Interviewer: The surface in question is a mostly helical face of a SpoIIAA-like protein from Ohtaekwangia, mixing charged and hydrophobic side chains.

The target reads: MIDFIRDYVKIIHNAQAACLEVTFKGFVSYDELVEAVEYEIKLIQHYKLKKCLINLRDMRVYPEGGEEYIKAVWFPGVIKSGIRATAFIVPDDLFGKMSMQEAHSYTLESEVMNYDHFNDQDTAMKWLESVTMAMSSSI

The starting nanobody reads: QVQLVESGGGLVQAGGSLRLSCAASGFKLSDYSTYWYRQAPGKEREWVAAILYVVDLTEYADSVKGRFTISRDNAKNTVYLQMNSLKPEDTAVYYCYVIGQGTYWGQGTQVTVSA

This is the structural model for those sequences.
Amino acid sequence: MIDFIRDYVKIIHNAQAACLEVTFKGFVSYDELVEAVEYEIKLIQHYKLKKCLINLRDMRVYPEGGEEYIKAVWFPGVIKSGIRATAFIVPDDLFGKMSMQEAHSYTLESEVMNYDHFNDQDTAMKWLESVTMAMSSSI
Amino acid sequence: QVQLVESGGGLVQAGGSLRLSCAASGFKLSDYSTYWYRQAPGKEREWVAAILYVVDLTEYADSVKGRFTISRDNAKNTVYLQMNSLKPEDTAVYYCYVIGQGTYWGQGTQVTVSA
Repeated sequence: MIDFIRDYVKIIHNAQAACLEVTFKGFVSYDELVEAVEYEIKLIQHYKLKKCLINLRDMRVYPEGGEEYIKAVWFPGVIKSGIRATAFIVPDDLFGKMSMQEAHSYTLESEVMNYDHFNDQDTAMKWLESVTMAMSSSI
Repeated sequence: QVQLVESGGGLVQAGGSLRLSCAASGFKLSDYSTYWYRQAPGKEREWVAAILYVVDLTEYADSVKGRFTISRDNAKNTVYLQMNSLKPEDTAVYYCYVIGQGTYWGQGTQVTVSA
């Protein structure tokens, strides 16, 4: 499958890191968010990926209705697809950061996906590697 | 040509049930995720339910969880929304929505729930 490149998003398979990399940019409408999430799930399934890196720095907040969509569809969807760890790169400003953390307040009961929020890609990628290594090594 | 046609709307008393259908022509619904949305007069369109084809997952908005069930019949190329325990606040035009090689909306079907 090919990478998904649009004016509002890049969805890239990082084969070296075995990771899905998603970068949102500018204003993202609700329909655009849905389109992106659908493609993310397809790529995750196709390449059997366990890790996501989601860069939201330049988007700031989800579109209206987007928080509910992320909680109700994205989280269960990527967990069912096999994702075990997700790193979110969030806006630096206080309101943007708090908005993203609220949108990502998801509770897992029987399926475990570790997720956390970061200010930069290098820290996020190191965390993704360490958390997935710990999961496979400790079992 | 791609077409989505909703049906099954109508007038029903609170506590009643309706089943909406979204029939597709020009493509196979089994190859795409299908979403139900609704829009009440003067309000923004809101998501109701989804059936994701890739991971065979169904999900619902909190306001309808436990009352509505989305399903798909591949032989009839149709997605259904079974609506039980209907409330006046469920009154809206209901749309099916498919995203794939493009974005497609049906024309909508009116659901009216009387007190």

How are its variants compared?

Designer: Each is set against the baseline, the best design so far. All structures, and all calls on whether binding rises, falls or holds, are computed rather than measured. Substitutions are always in the nanobody, which is numbered sequentially, not by an antibody scheme.

Interviewer: Take Leu52Ile in CDR2. The starting design has no reliable pose to show what leucine touches. Tighter, looser or the same?

Designer: Tighter, as predicted by the modelling, so this becomes the baseline. Ile52 rests against target Val73. Branching nearer the backbone may fit that hydrophobic spot better.

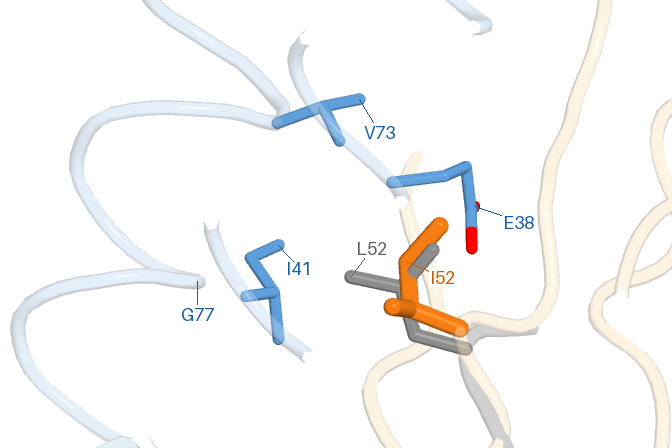
Leu52Ile, with the old side chain gray, the new one orange, and target Glu38, Ile41, Val73 and Gly77 blue. Throughout, dashed lines are the polar contacts of just the one model drawn; the text counts only contacts that most of the models share.

Interviewer: Neighboring Val54 lies against target Ile41 and Gln45. Would you tag Val54Pro better, worse or a tie?

Designer: Far worse in the prediction, with no dependable pose. Proline restricts the backbone, which this version of the loop may not accommodate.

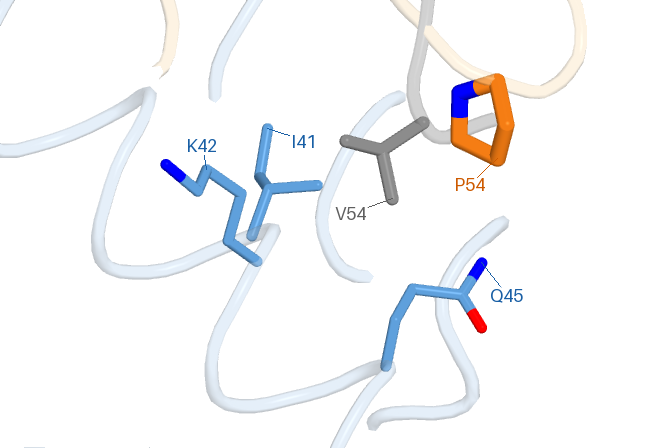
Val54Pro overlaid on the earlier pose, with target Ile41, Lys42 and Gln45.

Interviewer: What is the effect of Thr34Ser, Tyr53Arg, Gln101Asp and Gly102Asp, spanning all three CDRs? Tyr53 and Gln101 graze target Lys42, while the others lack steady contacts.

Designer: Strongly negative for predicted binding, and the complex is uncertain. Arginine might repel that lysine, but no substitution can be singled out.

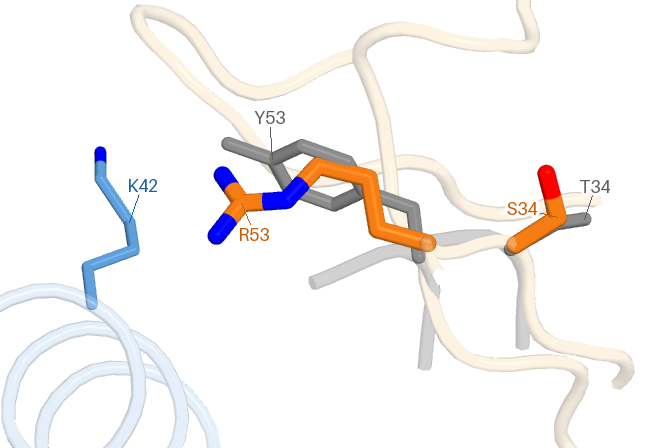
Tyr53Arg and Thr34Ser on the earlier pose, with target Lys42.

Interviewer: Val55 in CDR2 contacts target Gln45, Lys80 and Ser81, with a backbone hydrogen bond to the lysine. Your verdict on Val55Asp?

Designer: Much looser, by computation, with no clear placement. Despite the nearby lysine, putting a charge where valine packs probably costs too much lost hydration.

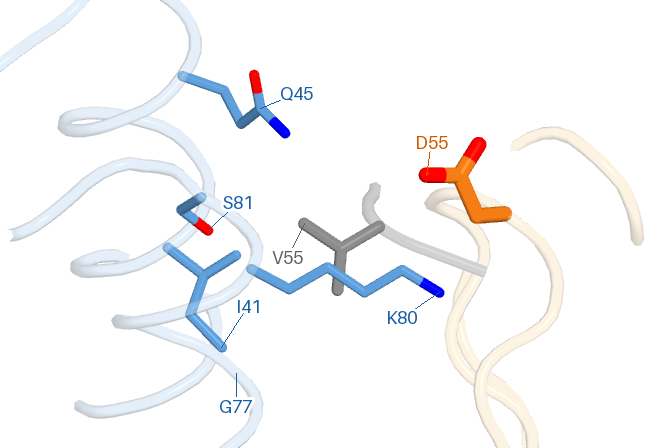
Val55Asp on the earlier pose, with target Ile41, Gln45, Lys80 and Ser81.

Interviewer: Tyr35 in CDR1 sits against target Val34, Glu38 and Tyr69, hydrogen bonding to the latter two. Is Tyr35Ala better, worse or level?

Designer: Predicted to be far worse, without a convincing pose. Alanine has neither ring nor hydroxyl, so it presumably gives up both packing and hydrogen bonds.

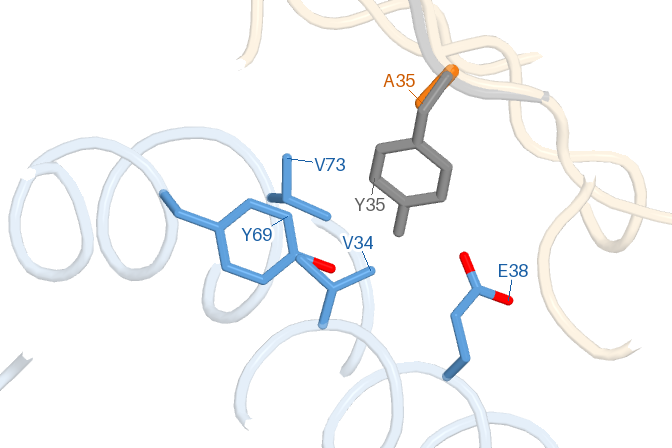
Tyr35Ala on the earlier pose, with target Val34, Glu38, Tyr69 and Val73.

Interviewer: What about Thr58Ile in CDR2 with Thr103Lys in CDR3? Neither threonine consistently touches the target.

Designer: The predicted effect is positive, and both join the baseline. Lys103 forms a salt bridge with target Glu35, while Ile58 still has no regular partner. The charge pair is the likelier explanation, though neither substitution is tested alone.

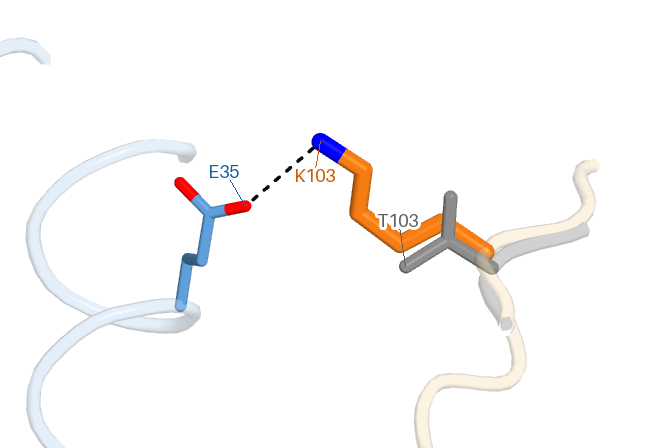
Thr103Lys with target Glu35.

Interviewer: Gly102 in CDR3 also lacks a steady contact. Does Gly102Glu tighten binding, loosen it or leave it alone?

Designer: It tightens modelled binding and is kept. Glu102 finds no lasting target partner either, so the contacts don't explain the gain.

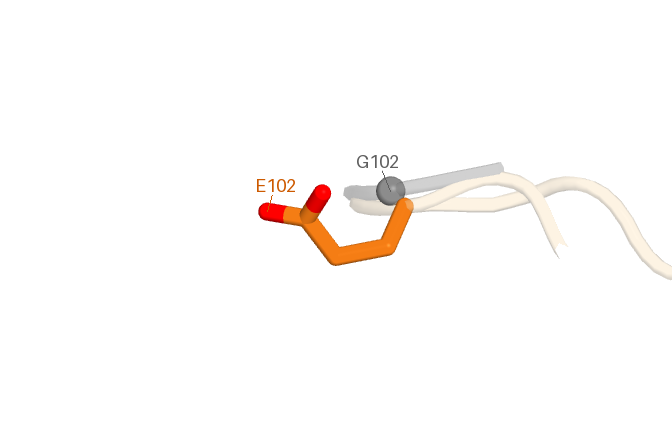
Gly102Glu, with no target residue near enough to draw.

Interviewer: How would you tag Tyr53Asp with Val55Asp? Tyr53 brushes target Lys42. Val55 now meets target Ile41, Lys80 and Ser81, keeping its backbone hydrogen bond.

Designer: Far worse computationally, and no trustworthy pose emerges. That fits Val55Asp alone, so it says little about aspartate at 53.

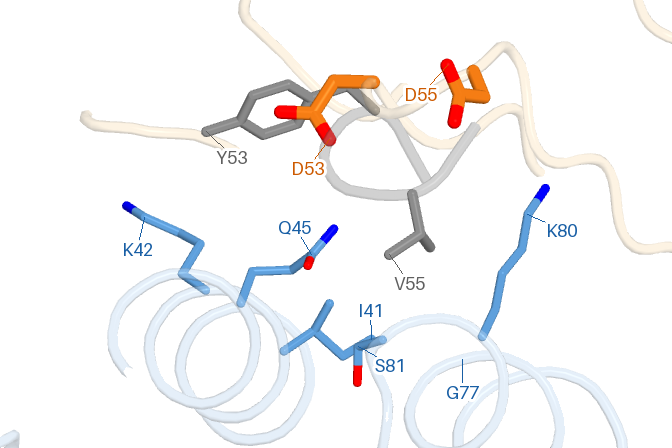
Val55Asp and Tyr53Asp on the earlier pose, with target Ile41, Lys42, Lys80 and Ser81.

Interviewer: Consider Ser33His, Ile52Ser, Val55Leu and Ile99Lys. Ser33 in CDR1 hydrogen bonds to target Glu38, Ile52 touches target Val73, Val55 sits as before, and Ile99 in CDR3 lies along target Glu35 and Glu38. What is the effect?

Designer: Sharply negative, the prediction says, leaving the nanobody without a definite position. Three packing residues and a hydrogen bond partner change together, and any could be responsible.

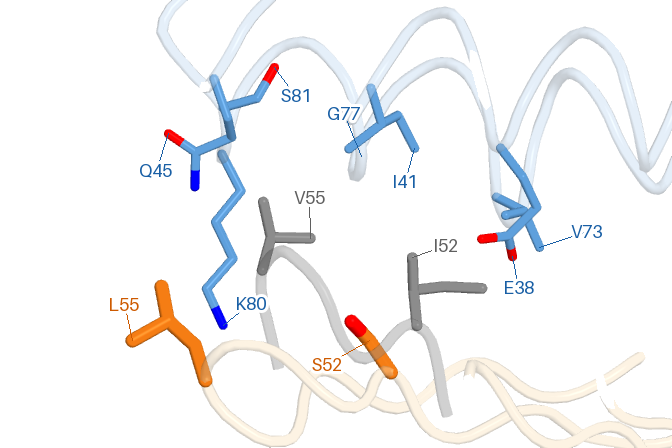
Val55Leu and Ile52Ser on the earlier pose, with target Glu38, Ile41, Val73 and Lys80.

Interviewer: Give a verdict on Tyr53Phe with Asp56Leu in CDR2. Tyr53 skims target Lys42, and Asp56 has a backbone hydrogen bond to target Lys80.

Designer: Expected to be much looser, although a pose remains. Phe53 settles against that first lysine, but Leu56 holds no steady contact. Aspartate may shape the loop for the hydrogen bond and complement the positive charge of target Lys80, though this pair doesn't isolate its role.

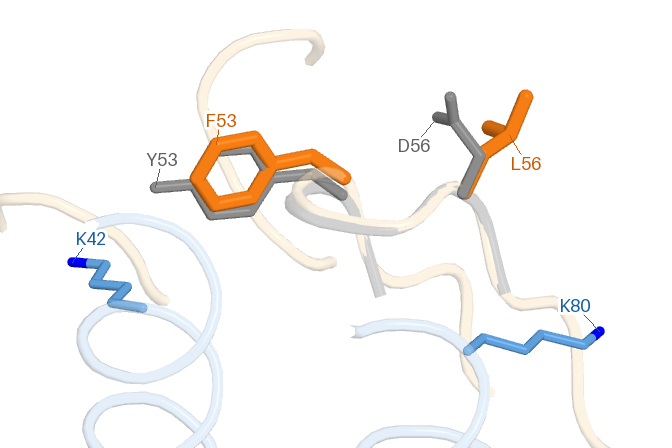
Asp56Leu and Tyr53Phe with target Lys42 and Lys80.

Interviewer: Ser33 and Tyr35 both hydrogen bond to target Glu38, and Tyr35 also engages target Val34 and Tyr69. Ser33Pro with Tyr35Phe: better, worse or tie?

Designer: Far worse as modelled, with the pose unresolved. Both hydroxyls disappear, which suggests their hydrogen bonds matter, but proline could also distort CDR1.

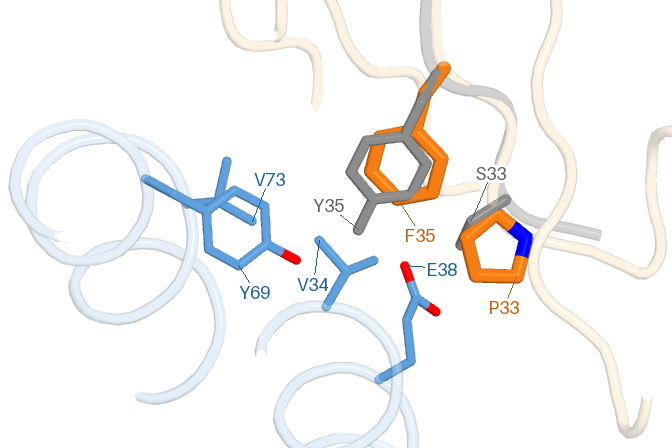
Tyr35Phe and Ser33Pro on the earlier pose, with target Val34, Glu38, Tyr69 and Val73.

Interviewer: What do Asp56Trp and Ile99Lys do together? The aspartate has its backbone bond to target Lys80, and the isoleucine leans on target Glu35 and Glu38.

Designer: Their computed effect is heavily negative, and no reliable complex appears. Lysine near glutamates sounds attractive, but isoleucine may be fitting against their carbon stems. The bulky tryptophan could equally be the cause.

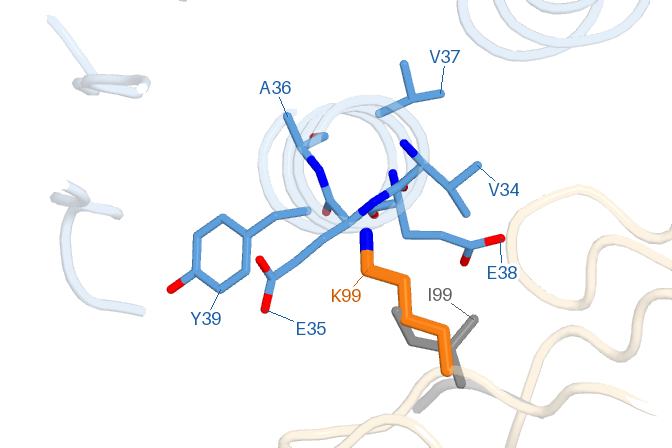
Ile99Lys on the earlier pose, with target Val34, Glu35, Glu38 and Tyr39.

Interviewer: Now Lys28Ser, Tyr53Leu, Val54Pro and Gln101Asp. Lys28 in CDR1 and Gln101 have no stable contact here. Tyr53 grazes target Lys42, and Val54 meets target Ile41, Lys42 and Gln45. Tighter, looser or unchanged?

Designer: Tighter in the prediction, and all four enter the baseline. Pro54 rests on target Lys42 and Gln45, Leu53 lightly touches target Glu38 and Ile41, Asp101 just reaches target Lys42, and Ser28 has no regular partner. Elsewhere, nanobody Arg45 gains a salt bridge to target Asp31, while nanobody Trp47 and Glu59 lose their packing with target Tyr30 and Ala72, respectively.

Val54Pro fares badly alone, so context matters. Perhaps leucine next door lets the loop accept proline, but the credit can't be divided.

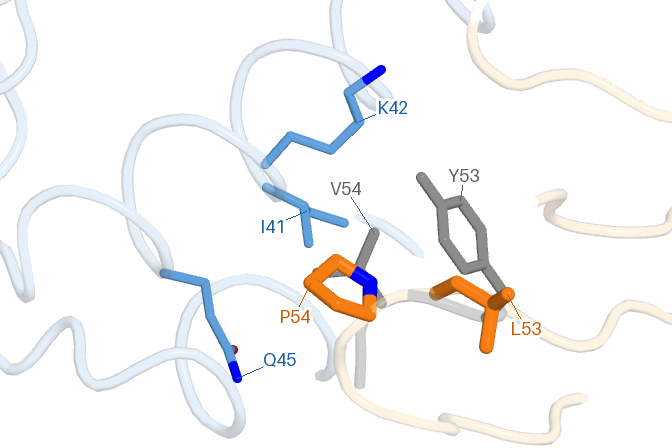
Val54Pro and Tyr53Leu with target Ile41, Lys42 and Gln45.

Interviewer: Tag the variant with Ser33Asp, Leu53Thr, Tyr97Phe and Gly100Asn. Ser33 bonds to target Glu38, and Leu53 has those light contacts. In CDR3, Tyr97 brushes target Val34, and Gly100 brushes target Lys42.

Designer: Far worse by prediction, with no settled pose. Asp33 would plausibly repel target Glu38, although the other three may contribute.

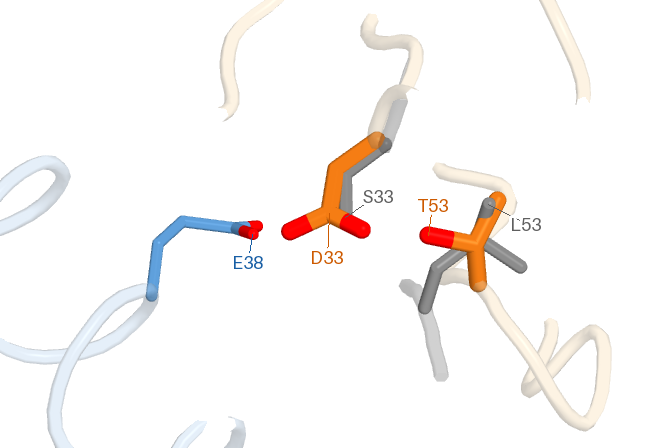
Ser33Asp and Leu53Thr on the earlier pose, with target Glu38.

Interviewer: Leu53 skims target Glu38 and Ile41. What is the effect of Leu53Ala?

Designer: Strongly negative for modelled binding. Alanine keeps both faint contacts, but nanobody Val55 loses its packing against target Ile41. A larger side chain at 53 may support the loop around it.

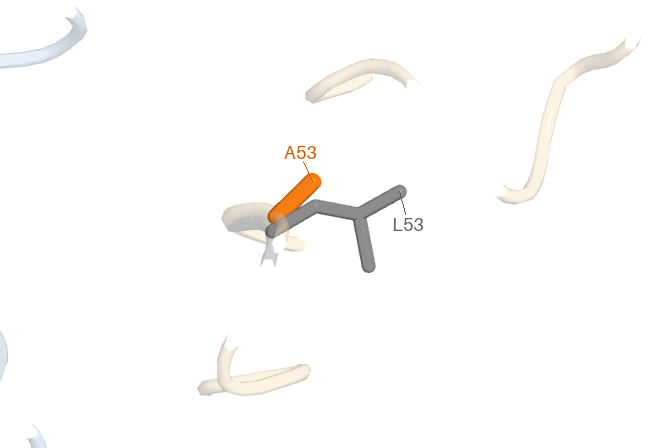
Leu53Ala, with no target residue close enough to show.

Interviewer: Asp101 makes glancing contact with target Lys42. Your verdict on Asp101Tyr?

Designer: Much looser, as computed, and the placement becomes uncertain. The ring may be hard to accommodate. Losing the charge may also hurt, though earlier baselines hold a pose with neutral glutamine here.

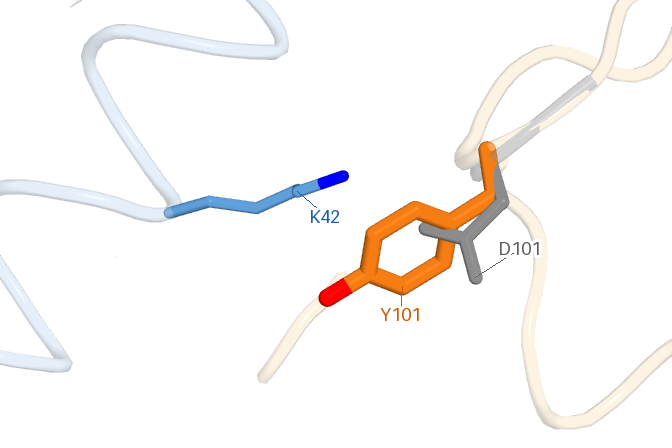
Asp101Tyr on the earlier pose, with target Lys42.

Interviewer: Which design comes out best overall?

Designer: The one carrying Lys28Ser, Leu52Ile, Tyr53Leu, Val54Pro, Thr58Ile, Gln101Asp, Gly102Glu and Thr103Lys. It is predicted to bind far better than the start, with a confidently modelled interface.

Its sequence is: QVQLVESGGGLVQAGGSLRLSCAASGFSLSDYSTYWYRQAPGKEREWVAAIILPVDLIEYADSVKGRFTISRDNAKNTVYLQMNSLKPEDTAVYYCYVIGDEKYWGQGTQVTVSA

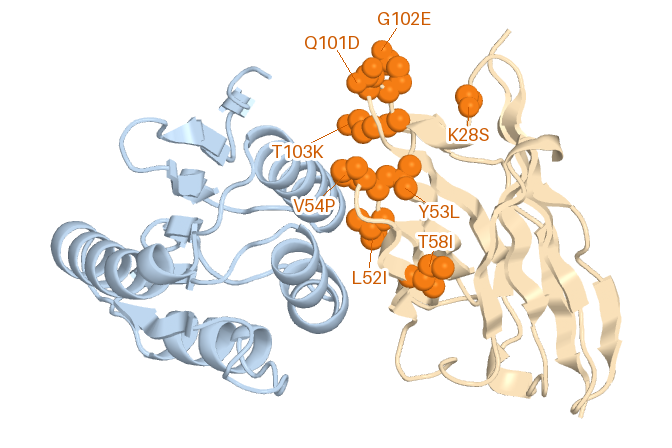
The whole final complex, with the target pale blue, the nanobody pale orange, and side chains that differ from the start as orange spheres.

Interviewer: So what does this target want from a binder?

Designer: The predictions favor hydroxyl groups aimed at target Glu38, supplied by nanobody Ser33 and Tyr35, with the tyrosine ring against target Val34 and Tyr69. In CDR2 they favor compact hydrophobic residues: Ile52 on target Val73, and Val55 among target Ile41, Lys80 and Ser81. Leu53 seems to provide supporting bulk, Pro54 suits the final combination, and Val55 and Asp56 make backbone hydrogen bonds to target Lys80. In CDR3, Ile99 packs along the acidic helix while Lys103 pairs with target Glu35.

Nanobody Leu57 and framework Tyr37, Arg45 and Trp47 extend the interface, and framework Glu44 sits near the like charge of target Glu64, but none of these is varied.

The predictions argue against aspartate at nanobody position 55, alanine at 35 or 53, tyrosine at 101, and proline at 54 on its own. Less directly, they discourage lysine at 99 and replacing Ser33 or Asp56. An opposite charge nearby appears to be a poor reason to give up a well-packed side chain.